Engineer: The target is protein S100 from Boreoeutheria: MPTDLEKALDSLIDVFHKYSLEKGNYHAIYRDDLRKLLTKECPHYTKNKDADTWFKELDVNADNAVNFEEYLVLVIKVGLAAHKESHKE

The starting design is a 92-residue minibinder: SEEEREAAIRDLRIILELRRILAAMLARRLRREKRAGRVSPSLRKLLEMLLESLAEMESEGMLDRSPELRRMHASIADFIRALIREAERANQ

The predicted pose of the binder on its target:
């Protein structure tokens, strides 16, 4: 039986693959696909910045795509925002 | 309620574990890049972003909920700081 963490990771990986395309020998999320991901998967917690600003922040290596490591940075930021919202009075 | 408290601690543990997993991935990348003779600037930037995220958790008081969370946070932060130092030395 997968743990809660393993289930969460599987879901995050599924979302990444839904929006990613091949880039050389790995997959990455391009600018227009990141916009779709933000709008469809986590609009409430990402609306504080427009999609182009998110993309610029996440594209750490400046190769015009968001790889899985960079995608996890988004997940971390959104998760923290979601946690803060769920525990407000 | 106690149910809400337990759920919050579980959520924060997951949030910390994701950071630990990403840090471990970056550690493996660092070792590959060191063998190749060149450590990319993006690697250090990602590590710094992780450390900043951990600092945010602390400043928001999220670790106050349990001594376990404080220990996990400190361990992960120490690991990331060690990786940053290693990346700095490899580029000198």
């Amino acid at each position: 039986m997968p743990t809660d963490l393993e289930k969460a990771l599987d879901s995050l990986i599924d979302v990444f693959h839904k929006y990613s395309l091949e880039k050389g020998n790995y997959h990455a999320i391009y600018r227009d696909d990141l916009r779709k991901l933000l709008t469809k998967e986590c609009p409430h917690y990402t609306k504080n910045k427009d999609a182009d600003t998110w993309f610029k922040e996440l594209d750490v290596n400046a190769d015009n795509a968001v790889n899985f490591e960079e995608y996890l940075v988004l997940v971390i930021k959104v998760g923290l925002a979601a946690h803060k919202e769920s525990h407000k009075e | 309620s106690e149910e809400e408290r337990e759920a919050a601690i579980r959520d924060l543990r997951i949030i910390l574990e994701l950071r630990r997993i990403l840090a471990a991935m970056l550690a493996r990348r660092l070792r590959r890049e060191k063998r190749a003779g060149r450590v990319s600037p993006s690697l250090r930037k990602l590590l710094e972003m992780l450390l900043e995220s951990l600092a945010e958790m602390e400043s928001e008081g999220m670790l106050d909920r349990s001594p376990e969370l404080r220990r996990m946070h400190a361990s992960i932060a120490d690991f990331i700081r060690a990786l940053i130092r290693e990346a700095e030395r490899a580029n000198q």

Where does it sit?

Analyst: On a mostly helical surface. Binder helix 1 runs along a hydrophobic patch that includes target L5, L9, L12, F68, L72 and I76, with the acidic E69 alongside. Helix 2 touches the target's loop at V60 and N61, and farther along meets target L80 and K84. All structures and binding effects here are computed, not measured.

Engineer: Take A to T at position 8, where the alanine rests against target H87.

Analyst: That is predicted to be tolerated, ranking about level, so the start remains the incumbent, the best design so far. Threonine keeps the contact and adds a hydrogen bond to H87, while binder L18 gains target L5 and binder M25 gains target L72. The hydrogen bond may merely replace one with water.

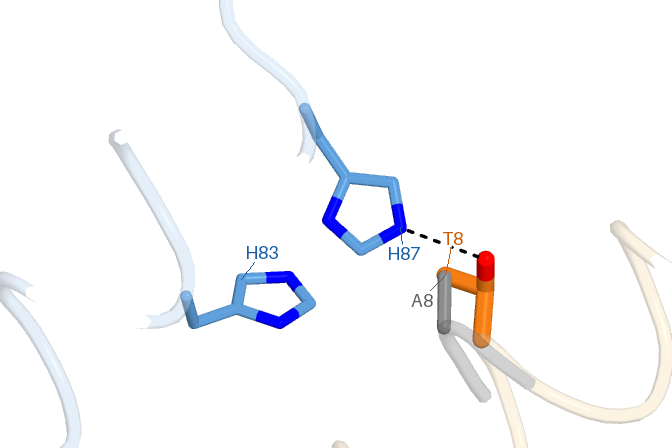
A to T at position 8 beside target H83 and H87, with the old side chain gray, the new one orange and target residues blue. The close-ups each come from a single predicted structure, whose polar contacts are dashed; the discussion ignores those that don't recur across predictions.

Engineer: Binder M62, in a loop, touches target L80, H83 and K84. What about M to Y at position 62?

Analyst: The variant is predicted to be tolerated, without displacing the incumbent. Tyrosine holds L80 and H83 but not K84, which also loses its salt bridge with binder E56 and its packing with binder E60. Binder L18 and I21 both pick up target L5, perhaps compensating.

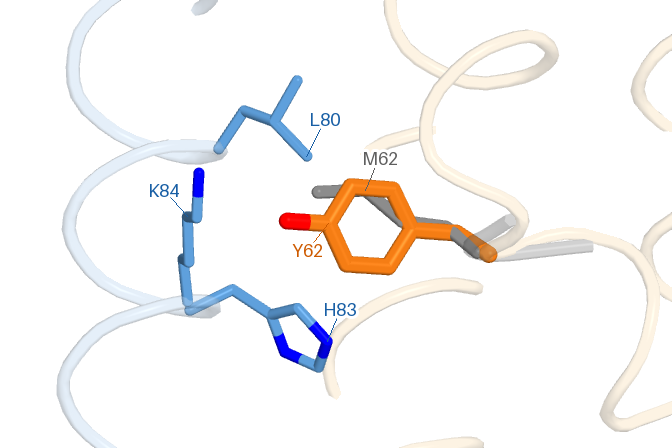
M to Y at position 62, with target L80, H83 and K84.

Engineer: And R to Y at position 65, a loop residue that only grazes target H87?

Analyst: This too is predicted to be tolerated, and is not kept. Tyrosine is just as marginal against H87, so probably neither side chain contributes much.

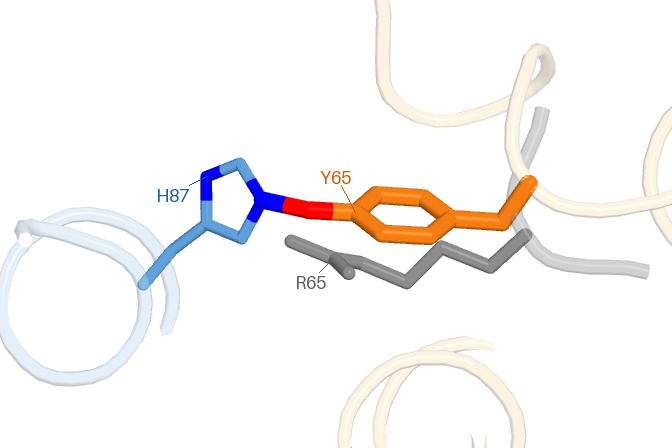
R to Y at position 65, near target H87.

Engineer: On helix 2, binder L46 leans on target V60. How does L to R at position 46 fare?

Analyst: It is predicted to be damaging, and the binder can no longer be placed reliably. A long, charged side chain is probably a poor substitute for leucine against a nonpolar valine.

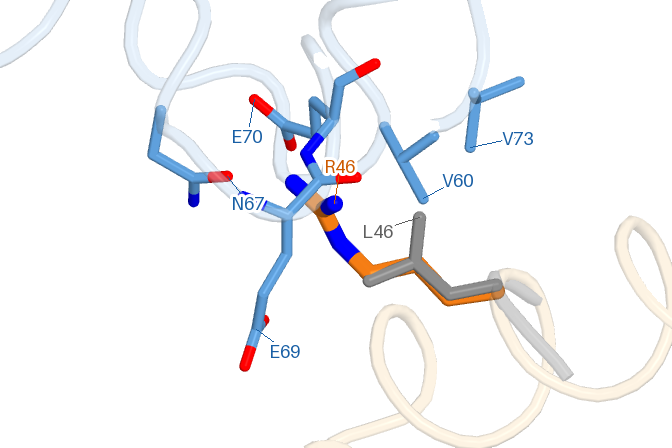
L to R at position 46, overlaid on the incumbent's pose, with target V60, E69, E70 and V73.

Engineer: What of L to I at position 18? That helix 1 leucine contacts target L9 and L12.

Analyst: The edit is predicted to be advantageous, and this variant becomes the incumbent. Isoleucine only brushes target L12, V75 and I76, so the contacts don't explain the gain. Its branch near the backbone may simply fit the space better.

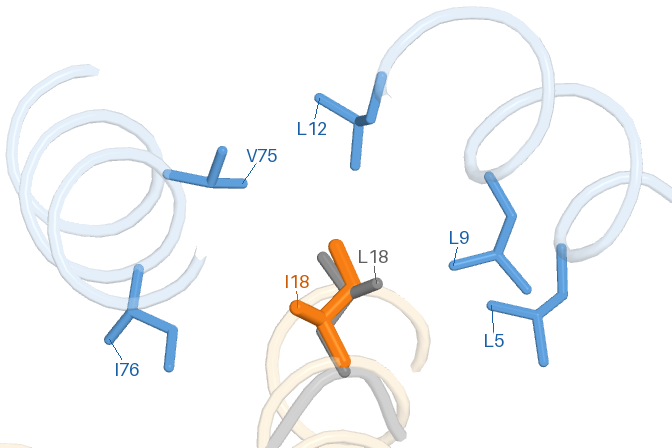
L to I at position 18, among target L5, L9, L12, V75 and I76.

Engineer: With I18 carried forward, consider R to Q at position 29. The arginine, on helix 1, forms a salt bridge with target E69.

Analyst: Glutamine is predicted to be severely damaging, leaving the bound arrangement uncertain. It can form hydrogen bonds but is shorter and uncharged, which suggests that the salt bridge matters.

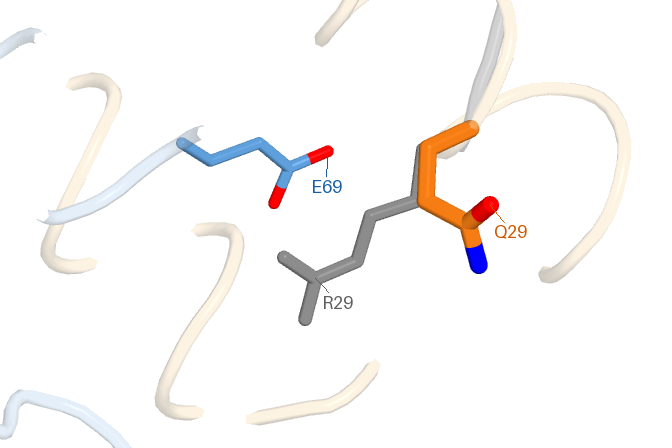
R to Q at position 29, overlaid on the incumbent's pose, with target E69.

Engineer: And R to E at position 29, at that same salt bridge?

Analyst: Again the edit is predicted to be severely damaging, with no dependable placement. Glutamate would face target E69 with a like charge. Since neutral glutamine also fares badly, losing the arginine is the likely common cause.

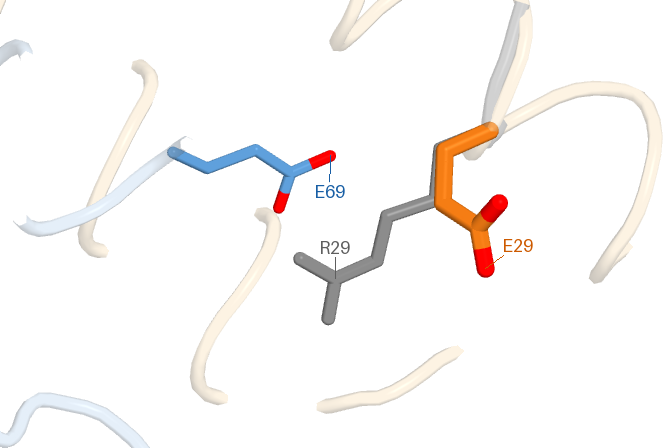
R to E at position 29, overlaid on the incumbent's pose, with target E69.

Engineer: In the incumbent, binder L46 touches target V60 and E70. What does L to A at position 46 do?

Analyst: It is predicted to be highly damaging, and no trustworthy complex emerges. Alanine probably leaves a gap against the target's loop. Together with the arginine variant, this points to a need for nonpolar bulk.

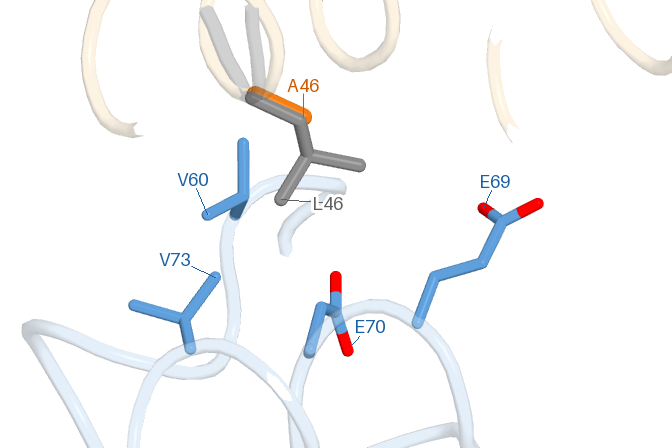
L to A at position 46, overlaid on the incumbent's pose, with target V60, E69, E70 and V73.

Engineer: How about L to I at position 26, where helix 1 lies against target E69?

Analyst: That swap is predicted to be severely damaging, and the binder's position becomes doubtful. Size and hydrophobicity hardly change, so shape is the likely cause: isoleucine branches earlier and may not lie along E69 as leucine does.

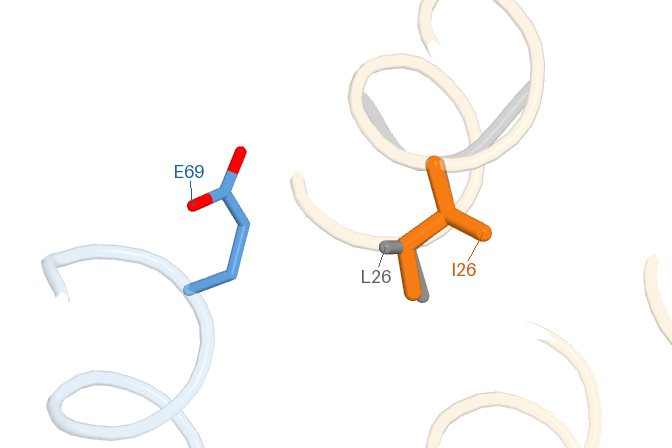
L to I at position 26, beside target E69.

Engineer: Back to the alanine against target H87: A to N at position 8?

Analyst: Asparagine is predicted to be tolerated, and the incumbent stands. It keeps the H87 contact and forms a hydrogen bond with target H83. As with threonine, an extra polar bond here seems to buy little.

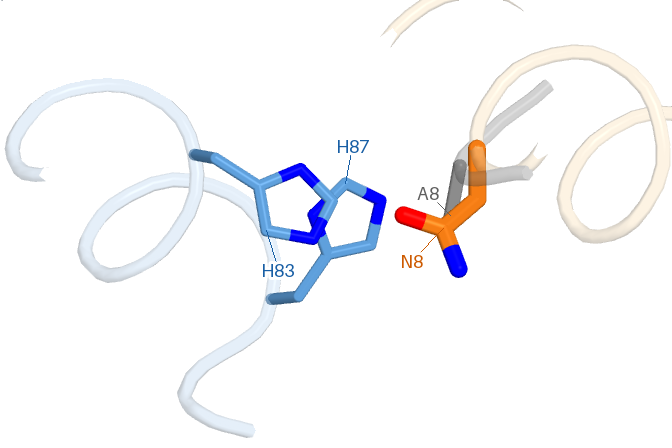
A to N at position 8, with target H83 and H87.

Engineer: Binder M25, on helix 1, meets target F68. What happens with M to F at position 25?

Analyst: The variant is predicted to be highly damaging, with no reliable binding geometry. A rigid ring may be unable to settle where flexible methionine fits, even beside another aromatic residue.

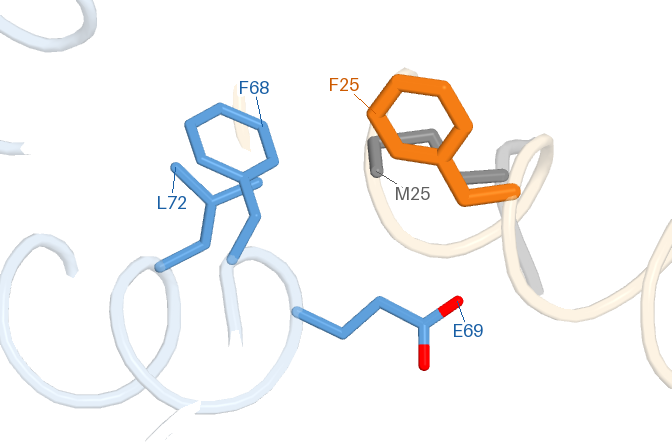
M to F at position 25, with target F68, E69 and L72.

Engineer: And E to F at position 17? That helix 1 glutamate touches target L5.

Analyst: Phenylalanine is predicted to be damaging, although it reaches both L5 and L9 of the target. The contacts don't account for the loss; possibly the ring's bulk disturbs how the helix sits.

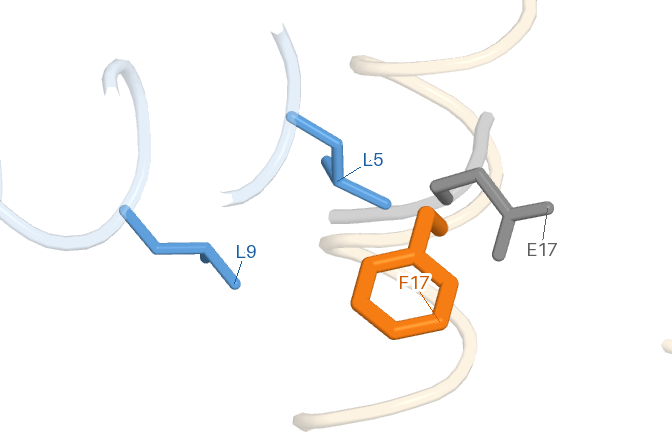
E to F at position 17, with target L5 and L9.

Engineer: On helix 2, binder K45 lies against target V60. What about K to F at position 45?

Analyst: This is predicted to be severely damaging, and the complex is too uncertain to interpret. Lysine may suit the spot by laying its flexible carbon chain on V60 while its charge stays in water, which phenylalanine cannot imitate.

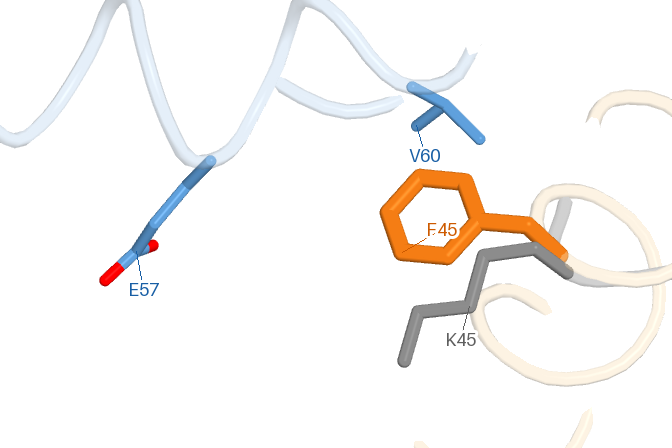
K to F at position 45, overlaid on the incumbent's pose, with target E57 and V60.

Engineer: Take E to G at position 17, again replacing the glutamate on target L5.

Analyst: Glycine is predicted to be advantageous, and joins I18 in the incumbent. It scarcely reaches L5, but binder I18 now rests on target I76. Glycine usually costs helix stability, yet removing bulk may let this helix seat better, consistent with the phenylalanine result here.

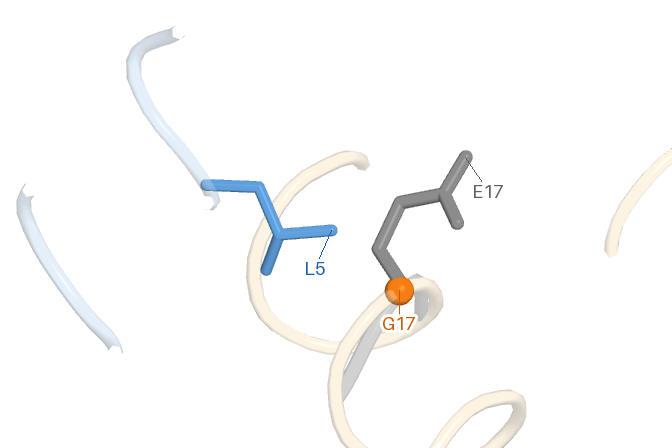
E to G at position 17, near target L5.

Engineer: Binder I21, a turn along, now contacts target L5 and L9. How does I to Q at position 21 compare?

Analyst: It is predicted to be damaging. Glutamine retains only L9, and binder I18 loses its packing on target I76. A polar amide is probably a poor partner for these leucines.

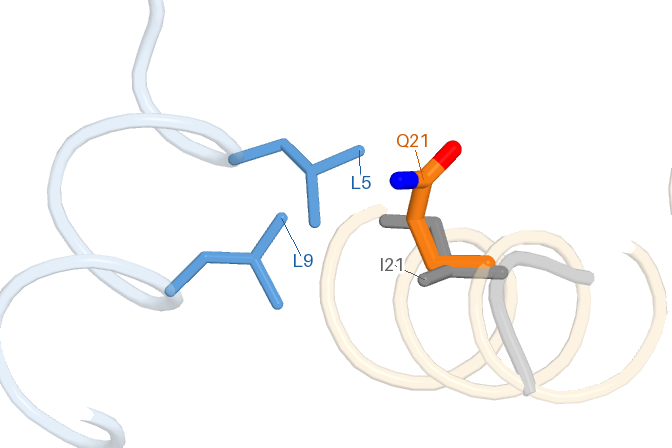
I to Q at position 21, with target L5 and L9.

Engineer: What about S to A at position 53? The serine, on helix 2, just skims target I76 and L80.

Analyst: Alanine is predicted to be damaging, though it skims the same residues. Binder R19 gains a hydrogen bond to the backbone of target I76, while binder I18 loses its packing there. The cost may therefore be indirect, through a shift in seating.

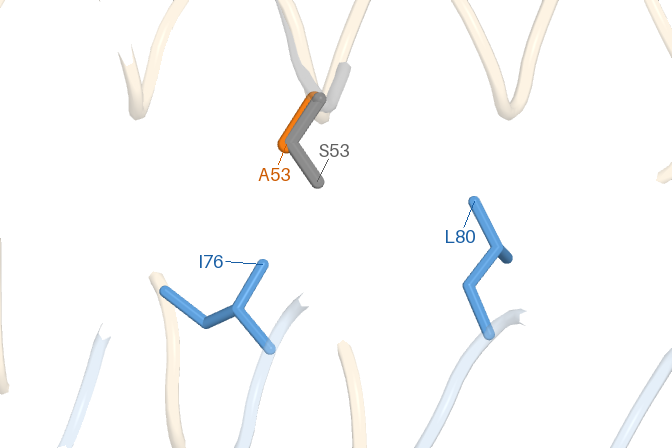
S to A at position 53, near target I76 and L80.

Engineer: And R to I at position 19, where the helix 1 arginine lies on target I76?

Analyst: That edit is predicted to be strongly advantageous, giving a new incumbent. Isoleucine keeps the I76 contact. Binder R10 gains target D4 and binder I15 gains target L80, while binder E56 leaves L80. A compact nonpolar side chain likely suits this hydrophobic surface better than a charge that is costly to bury.

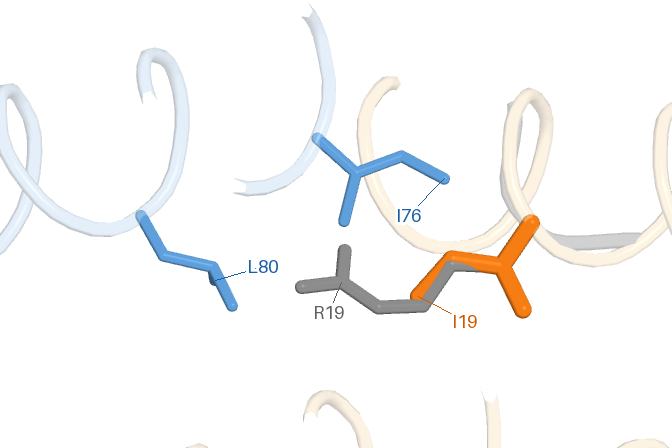
R to I at position 19, with target I76 and L80.

Engineer: Which design ranks best overall?

Analyst: The one combining L to I at position 18, E to G at position 17 and R to I at position 19. It ranks far above the start, with a confidently predicted interface: SEEEREAAIRDLRIILGIIRILAAMLARRLRREKRAGRVSPSLRKLLEMLLESLAEMESEGMLDRSPELRRMHASIADFIRALIREAERANQ

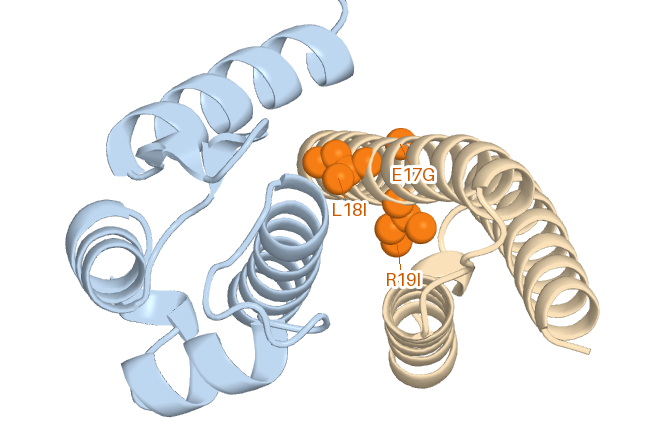
The whole final complex, with the target pale blue, the binder pale orange and side chains that differ from the start as orange spheres.

Engineer: So what does this target want from a binder?

Analyst: The predictions favor aliphatic side chains along binder helix 1: isoleucines at 18 and 19 against target I76, and another at 21 against target L5 and L9, with minimal bulk at 17. Farther along, they favor flexible methionine at 25 against target F68, and leucine at 26 with positively charged arginine at 29 against target E69. On helix 2, they prefer lysine at 45 and leucine at 46 against target V60, and serine over alanine at 53. Binder positions 8, 62 and 65 appear more forgiving.

They disfavor phenylalanine at binder positions 17, 25 and 45, a polar amide at 21, a neutral or acidic replacement at 29, and a small or charged residue at 46. Shape counts as well: exchanging leucine for isoleucine is predicted to be advantageous at 18 but severely damaging at 26.